Shaping a minibinder for the OCT domain of Obg

How does a small helical protein cover a greasy patch ringed with charges? That is the problem posed by this site on the OCT domain of the Bacillus subtilis GTPase Obg, where phenylalanines lie among acidic and basic side chains. Burying carbon generally pays, while stripping water from an unpaired charge costs. All structures and binding outcomes here are computed, not measured.

The target: TMENEEVPFNITRDPDGVFVLSGDSLERLFKMTDFSRDESVKRFARQMRGMGVDEALRERGAKDGDIIRLLEFEFEFID

The 88-residue starting binder: MSKKETIAYIKKSLKELQKIGEKAAKNPDAKARKKTAREIANESAKLHFELDALEDDSKEVKELKKGLKELFNKHMKEPPFGPPTDDD

Folding the sequences together gives this model.
């Protein structure tokens, strides 16, 4: 499909204020990432930025230090 | 491999990964510690996904998933969200 015409991810908030990130594309990218290799982790980060995840989080009110959850794994948002 | 065998294997693997991490924490070589931590995080995520595939909501499986999640989070230090890091 045309990548720009699909919503590749969704963001919701849980009651604790955690930004819950979901979407088949993001989840597949996470599952395919080899976290034992620096270049693989850096590529994953670039893919997240390229899909607009960081911008979408900021638009939803995410600030430095907020928690992002993807596939049960939690990460700190750095702004 | 049966569901029961898969769970037993993952239990054993979690214990082994925890042991490897405890041993690695005592290694004075920071590069070796970082490499081992990344390997533990990667394996923990893979085992977590194998448990997900069982579609089993038992207490035993939920506790294993929690252990694997905690092990991943303990050893994974690079956040994927935020501005580019030094390597950009």
């Amino acid at each position: 499909t045309m990548e720009n015409e699909e919503v590749p991810f969704n963001i919701t908030r849980d009651p604790d204020g955690v930004f819950v990130l979901s979407g088949d594309s993001l989840e597949r990218l996470f599952k395919m990432t080899d976290f034992s290799r620096d270049e693989s982790v850096k590529r994953f980060a670039r893919q997240m930025r390229g899909m607009g995840v960081d911008e979408a989080l900021r638009e939803r009110g995410a600030k430095d230090g907020d928690i992002i959850r993807l596939l049960e794994f939690e990460f700190e948002f750095i702004d | 491999m049966s569901k029961k065998e898969t769970i037993a294997y993952i239990k054993k693997s979690l214990k082994e990964l925890q042991k490897i991490g405890e041993k690695a924490a005592k290694n004075p070589d920071a590069k070796a510690r970082k490499k081992t931590a990344r390997e533990i995080a990667n394996e923990s995520a893979k085992l977590h996904f194998e448990l997900d595939a069982l579609e089993d909501d038992s207490k035993e499986v939920k506790e294993l998933k929690k252990g694997l999640k905690e092990l991943f989070n303990k050893h994974m230090k690079e956040p994927p969200f935020g501005p580019p890091t030094d390597d950009d």

Each candidate changes the working design, meaning the best binder so far.

We begin with phenylalanine 49 to arginine and lysine 77 to serine. The ring, on helix 2, rests against target Phe30, Lys31, Leu71 and Phe73; the lysine, on helix 3, has no steady partner. Stronger binder, weaker binder, or no change? Weaker, by prediction, and no reliable pose emerges. Putting a charge among those rings is a plausible cause, though the two changes are not separated.

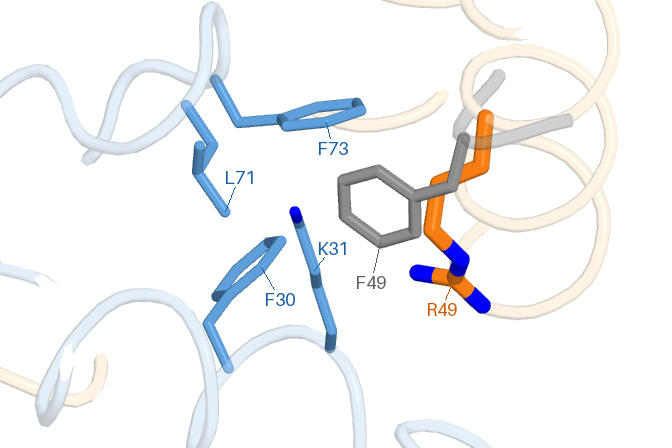
Phenylalanine 49 (gray) to arginine (orange), with target Phe30, Lys31, Leu71 and Phe73 in blue. The close-ups each come from a single predicted structure, whose polar contacts are dashed; some don't hold up in repeat predictions, and the text doesn't count them.

Binder Pro79, late in helix 3, touches target Ile78. Does proline 79 to leucine make a weaker or stronger partner? Apparently neither, in the model. The leucine finds no lasting contact, and packing gained elsewhere may offset packing lost. Proline stays.

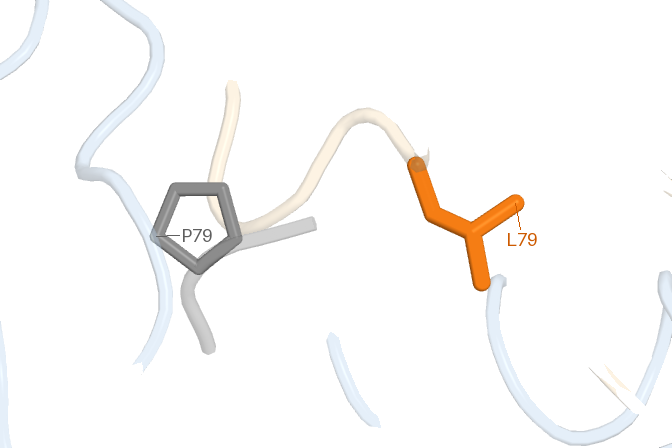
Proline 79 to leucine, with the old binder laid onto the new pose.

Binder Asn73, on helix 3, only grazes target Phe73 and Glu74. Is binding worse after asparagine 73 to glycine? No, it is predicted to be about the same. Glycine makes no steady contact, so the amide probably contributes little. We stay with the starting design.

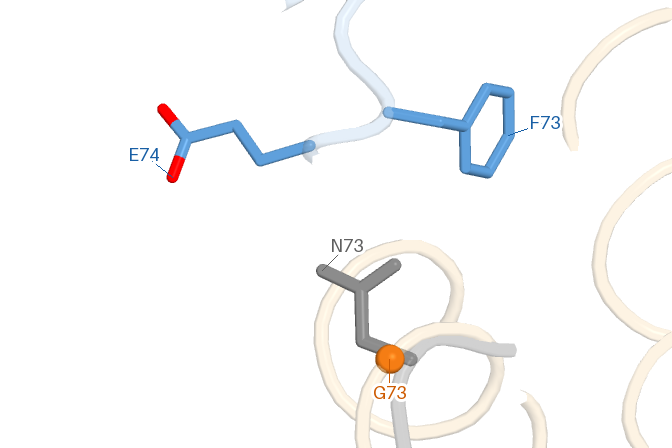
Asparagine 73 to glycine, beside target Phe73 and Glu74.

Now take histidine 48 to lysine, proline 79 to valine and proline 80 to valine. On the target, the histidine meets Glu72 and Phe73, the first proline Ile78, and the second Phe44, Ala45 and Phe75. Would binding be unaffected? No, predicted binding drops. The lysine pairs with target Glu72, but the pose shifts and both valines merely skim the surface. Perhaps the salt bridge cannot repay the looser packing.

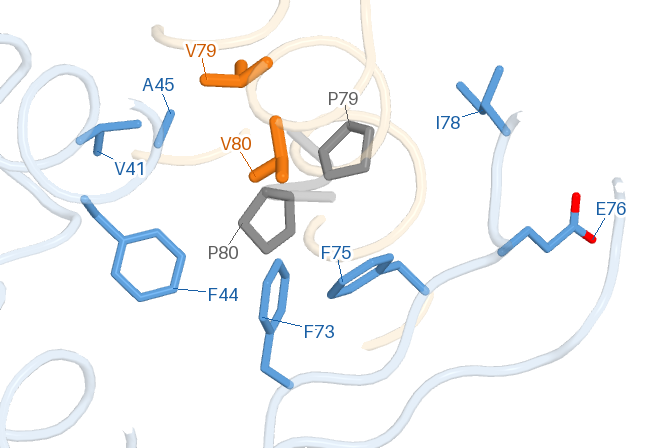
Prolines 79 and 80 to valine, near target Val41, Phe44, Ala45, Phe75 and Ile78.

Consider lysine 74 to leucine, proline 80 to isoleucine and proline 84 to leucine. Binder Lys74 has no regular partner, Pro80 sits as before, and Pro84, in the tail loop, touches target Arg49. How does this candidate fare? Better, the model says, and it becomes the working design. The isoleucine lies against target Phe44 and Phe75, while Leu84 spreads over target Ala45, Arg46 and Arg49; Leu74 stays unengaged. Extra buried carbon may help, but no single change can claim the credit.

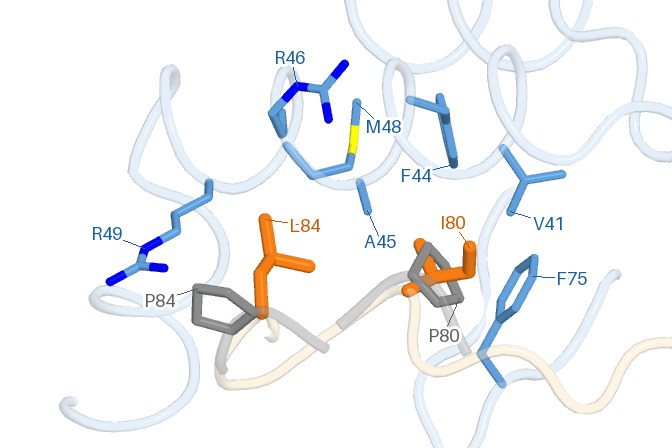
Proline 80 to isoleucine and proline 84 to leucine, with target Phe44, Ala45, Arg46, Arg49 and Phe75.

Next come alanine 41 to valine, asparagine 73 to glycine and lysine 77 to serine. Only the asparagine currently engages the target, hydrogen bonding to its Glu74 backbone. Keep or toss? Keep all three; predicted binding improves. That bond disappears, but the valine, on helix 2, reaches target Phe35. Covering this ring may explain the gain, though the changes come together.

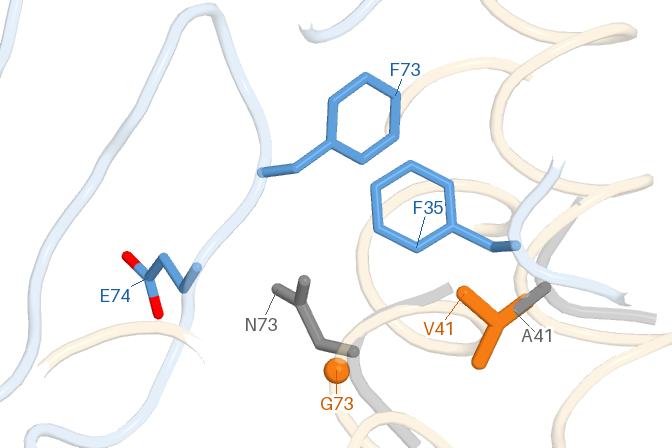
Asparagine 73 to glycine and alanine 41 to valine, with target Phe35, Phe73 and Glu74.

Binder Ile80 now nestles against target Phe44, Ala45 and Phe75. Where does isoleucine 80 to tyrosine belong: stronger, weaker, or unchanged? Far weaker, as modelled. The tyrosine instead touches target Val41 and hydrogen bonds to target Asp38. Its large, hydroxyl-tipped ring seems a poor fit for the nonpolar spot it vacates.

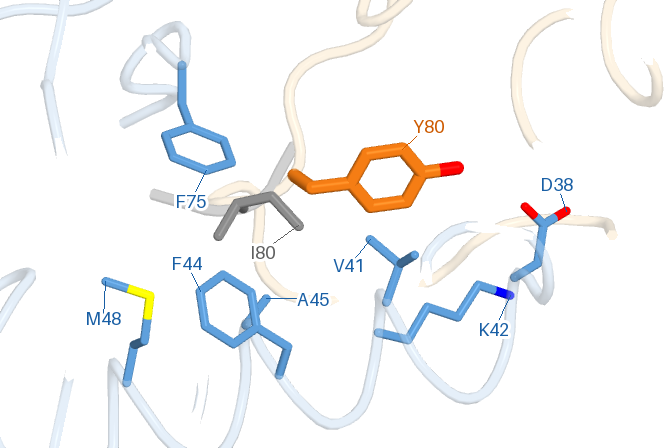
Isoleucine 80 to tyrosine, with target Asp38, Val41, Phe44, Ala45 and Phe75.

Binder Asn42 hydrogen bonds to target Asp34 and the Phe35 backbone, while binder Phe72 meets target Phe30, Phe73 and Phe75. Do asparagine 42 to glutamine and phenylalanine 72 to lysine make a weaker or stronger partner? Much weaker, it appears from the prediction. Without a trustworthy pose we cannot read new contacts, but a charge in that aromatic cluster is a likely liability.

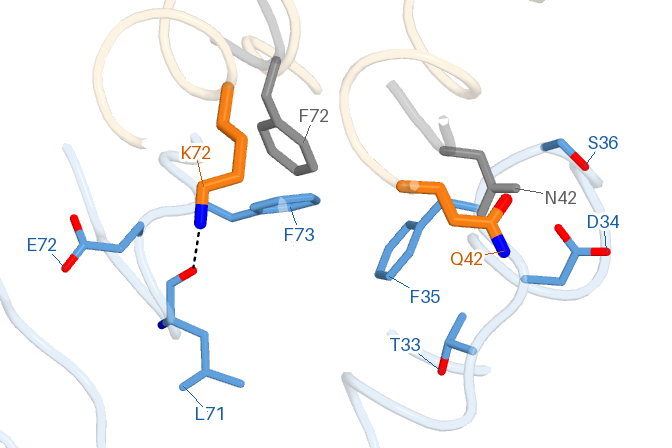
Phenylalanine 72 to lysine and asparagine 42 to glutamine, with target Asp34, Phe35, Ser36 and Phe73.

Take that same helix 3 ring among the target's phenylalanines, and change only phenylalanine 72 to leucine. Is this a worse binder? Yes, computed binding is far worse. The leucine retains only target Phe73. Being greasy is apparently insufficient here; bridging the cluster seems to need a broad ring.

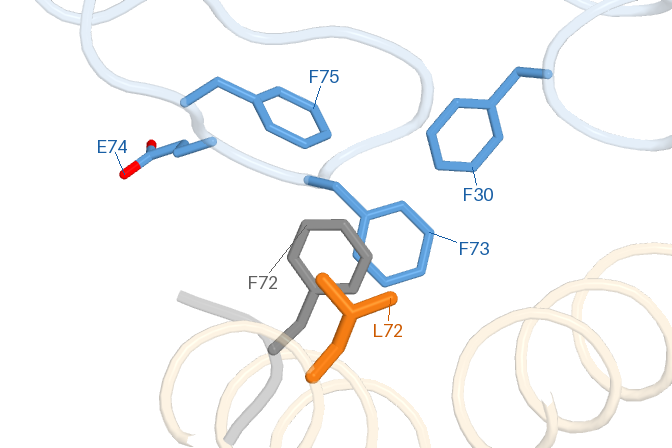
Phenylalanine 72 to leucine, with target Phe30, Phe73 and Phe75.

Binder Pro79 still leans on target Ile78. Is it true that proline 79 to leucine leaves the present working design's binding unaffected? No, predicted binding rises greatly, and we carry the change forward. The pose shifts, and the leucine's backbone hydrogen bonds to target Arg49. Removing proline's constraint may let the chain settle differently. The same change was neutral earlier, so its value depends on the surrounding sequence.

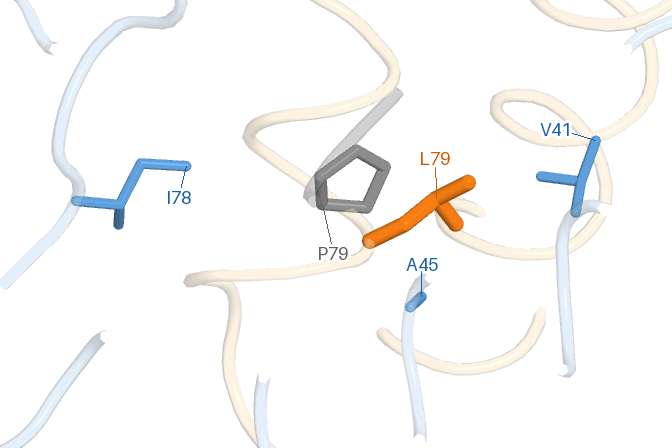
Proline 79 to leucine, with target Val41, Ala45 and Ile78.

In this new pose, binder Ser77 touches target Glu76 and hydrogen bonds to its backbone. How does serine 77 to lysine fare? Far worse, by prediction. The lysine gains a salt bridge to target Glu76 and reaches Ile78, but loses the backbone bond. A short hydroxyl side chain seems to suit this strand better than a long, charged one.

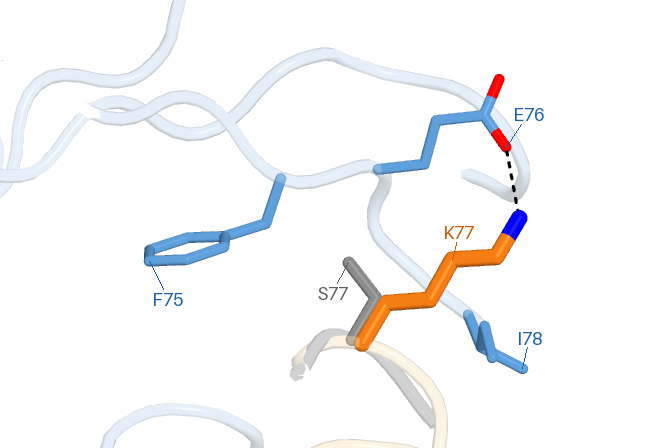
Serine 77 to lysine, with target Phe75, Glu76 and Ile78.

Binder Asn42 bonds to the target's Phe35 backbone, and binder Met76 covers target Phe35, Phe44 and Phe75. Asparagine 42 to methionine with methionine 76 to isoleucine: keep or toss? Toss; modelled binding worsens. The new methionine lies along target Ser36, Arg37 and Asp38 without that hydrogen bond, and the isoleucine misses target Phe75. Either loss could matter.

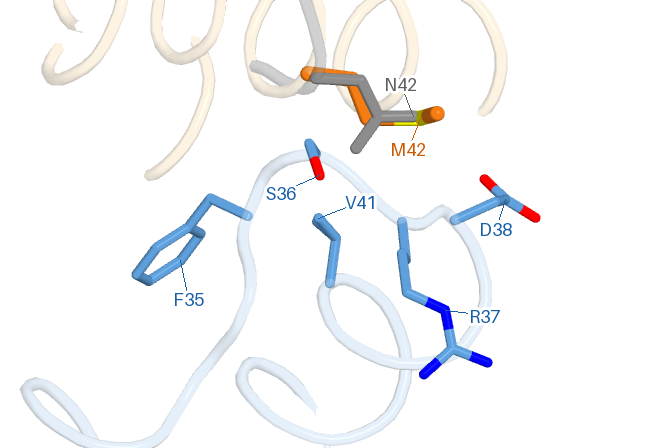
Asparagine 42 to methionine, with target Phe35, Ser36, Arg37 and Asp38.

Binder His48 and Phe49 no longer hold the target steadily. Are histidine 48 to leucine and phenylalanine 49 to arginine together stronger, weaker, or no change? Slightly stronger in the model, and both join the working design. The leucine meets target Phe73, and the arginine forms a salt bridge with target Asp34. Either may help. This arginine featured in our first candidate too, but now it displaces no steady ring contacts.

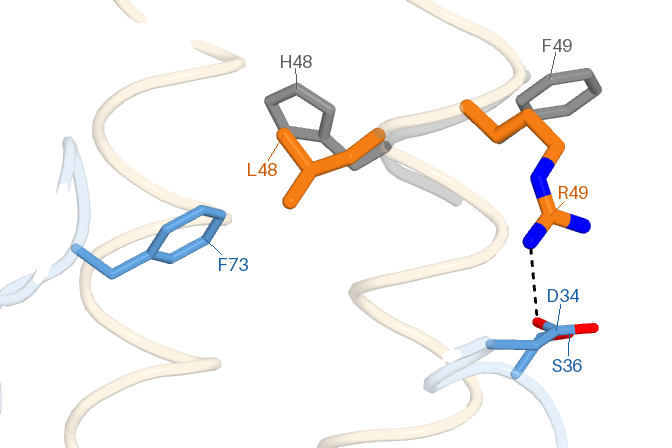
Phenylalanine 49 to arginine and histidine 48 to leucine, with target Asp34, Ser36 and Phe73.

Try leucine 74 to glutamate, serine 77 to lysine and leucine 79 to proline. Binder Leu74 brushes target Glu76, Ser77 bonds to that residue's backbone, and Leu79 bonds to target Arg49. A weaker or stronger partner? Far weaker, the prediction suggests, with no dependable pose. The lysine alone was already costly, and proline may add to the damage.

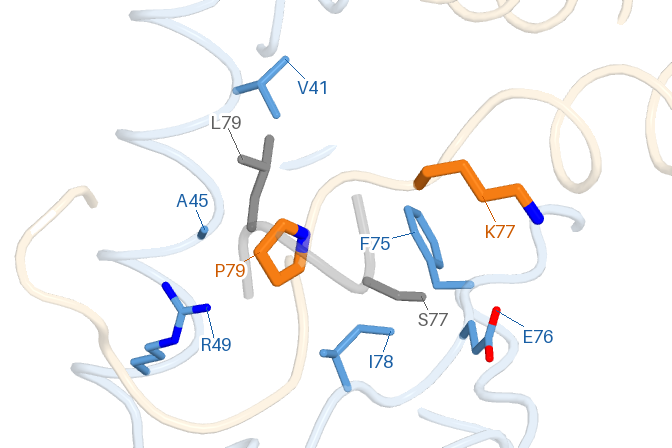
Leucine 79 to proline and serine 77 to lysine, with target Arg49, Glu76 and Ile78.

Now consider valine 41 to leucine, lysine 69 to threonine and leucine 79 to tryptophan. The valine touches target Phe35 and Val41, the lysine target Glu72 and Phe73, and the leucine target Arg49. Is binding worse? Yes, it is expected to be far worse. Binder Leu41 loses target Phe35, while Thr69 keeps the lysine's partners. The tryptophan retains the backbone bond and adds target Val41, Lys42 and Ala45, but binder Ile80 and Phe81 each lose some packing. Added bulk may unseat its neighbours, though we cannot assign blame.

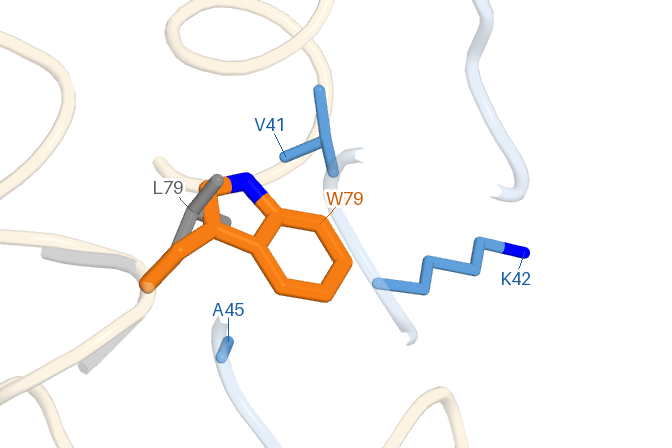
Leucine 79 to tryptophan, with target Val41, Lys42 and Ala45.

Return to binder Ser77, bonded to the target's Glu76 backbone. Would serine 77 to phenylalanine leave binding unaffected? No, computed binding falls steeply. The ring stretches along the target from Phe75 to Ile78, yet the hydrogen bond is gone. As with lysine, wider contact seems a poor trade for it.

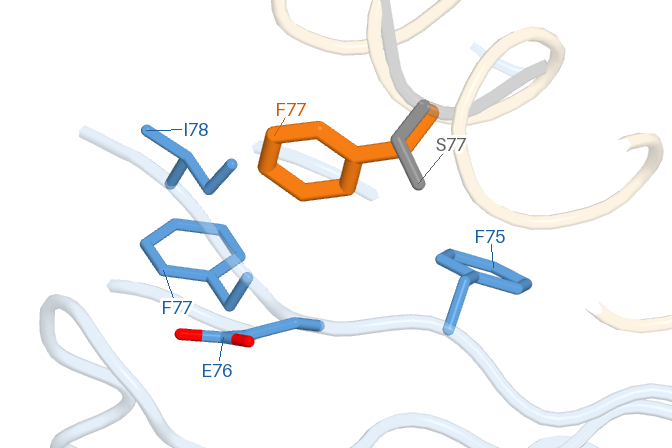
Serine 77 to phenylalanine, with target Phe75, Glu76, Phe77 and Ile78.

Binder Gly21 lies on helix 1, off the interface. How does glycine 21 to alanine fare? About equally, as modelled, so glycine stays. Alanine generally favors helices, but it makes no target contact here either, which probably explains the tie.

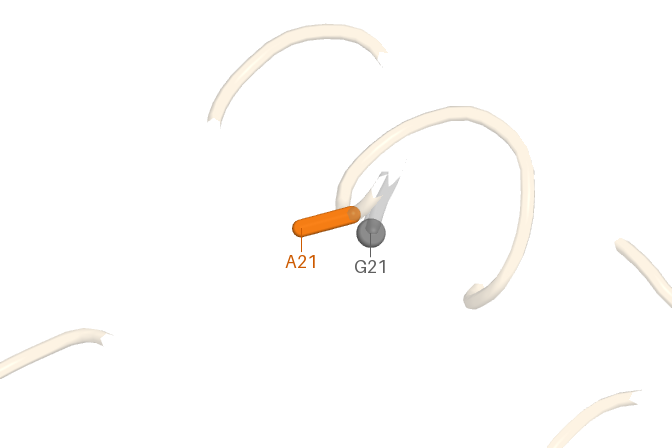
Glycine 21 to alanine, with no target residue near enough to draw.

Binder Lys69, on helix 3, rests against target Glu72 and Phe73. Lysine 69 to phenylalanine: keep or toss? Toss; predicted binding worsens. The ring holds only target Phe73. Lysine may suit this border by offering carbon to the aromatic neighbour and positive charge near the acidic one.

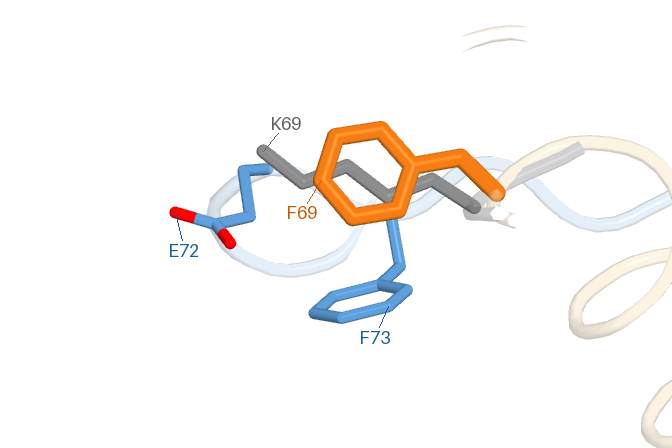
Lysine 69 to phenylalanine, with target Glu72 and Phe73.

Take serine 44 to valine, leucine 74 to glutamine and leucine 79 to proline. Binder Ser44 has no steady partner, Leu74 skims target Glu76, and Leu79 bonds to target Arg49. Stronger, weaker, or unchanged? Much weaker, by prediction. Valine and glutamine engage nothing, while proline loses the bond and only grazes target Val41 and Ala45. That makes proline the likeliest cause, although it is not tested alone.

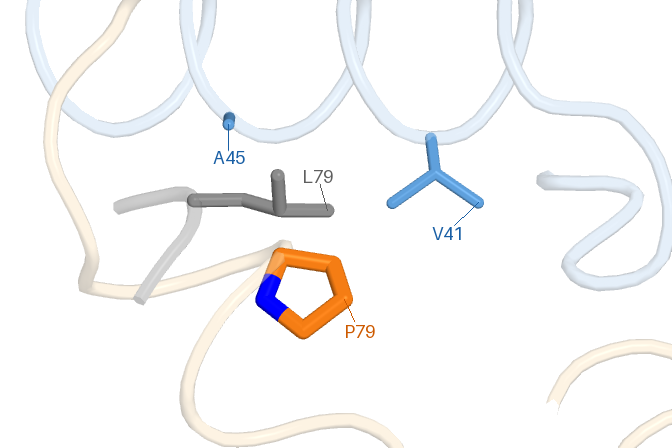
Leucine 79 to proline, with target Val41 and Ala45.

The best design overall is therefore the one that gained Leu48 and Arg49, on top of Val41, Gly73, Leu74, Ser77, Leu79, Ile80 and Leu84. It is predicted to bind far better than the start, with a confidently modelled interface.

Its sequence: MSKKETIAYIKKSLKELQKIGEKAAKNPDAKARKKTAREIVNESAKLLRELDALEDDSKEVKELKKGLKELFGLHMSELIFGPLTDDD

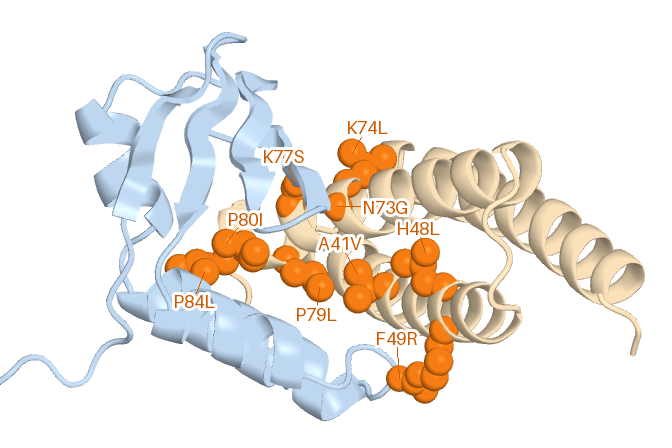
The final complex, target pale blue and binder pale orange, with side chains that differ from the start as orange spheres.

So what does this target want? The predictions favor a closely fitted nonpolar centre. Binder position 72 needs a broad ring against target Phe30, Phe35 and Phe73, accompanied by the binder's Val41, Leu48 and Met76. Further along, binder Ile80 covers target Ala45 and Met48, while binder Phe81, never varied, sits among target Val53, Leu57 and Phe77.

Around that centre, they favor hydrogen bonds involving backbone: binder Asn42 to target Phe35, a small Ser77 to target Glu76, and Leu79 to target Arg49. At the rim, binder Lys69 lies beside target Glu72, and binder Arg38, Arg49 and Asp88 pair with target Asp38, Asp34 and Arg49, respectively.

In the final pose, the predictions argue against long or bulky side chains at binder position 77, phenylalanine at 69 and, less certainly, proline or tryptophan at 79. In the earlier pose they also disfavor leucine at 72 and tyrosine at 80. Above all, they discourage trading a well-placed ring or hydrogen bond for a side chain that simply touches more.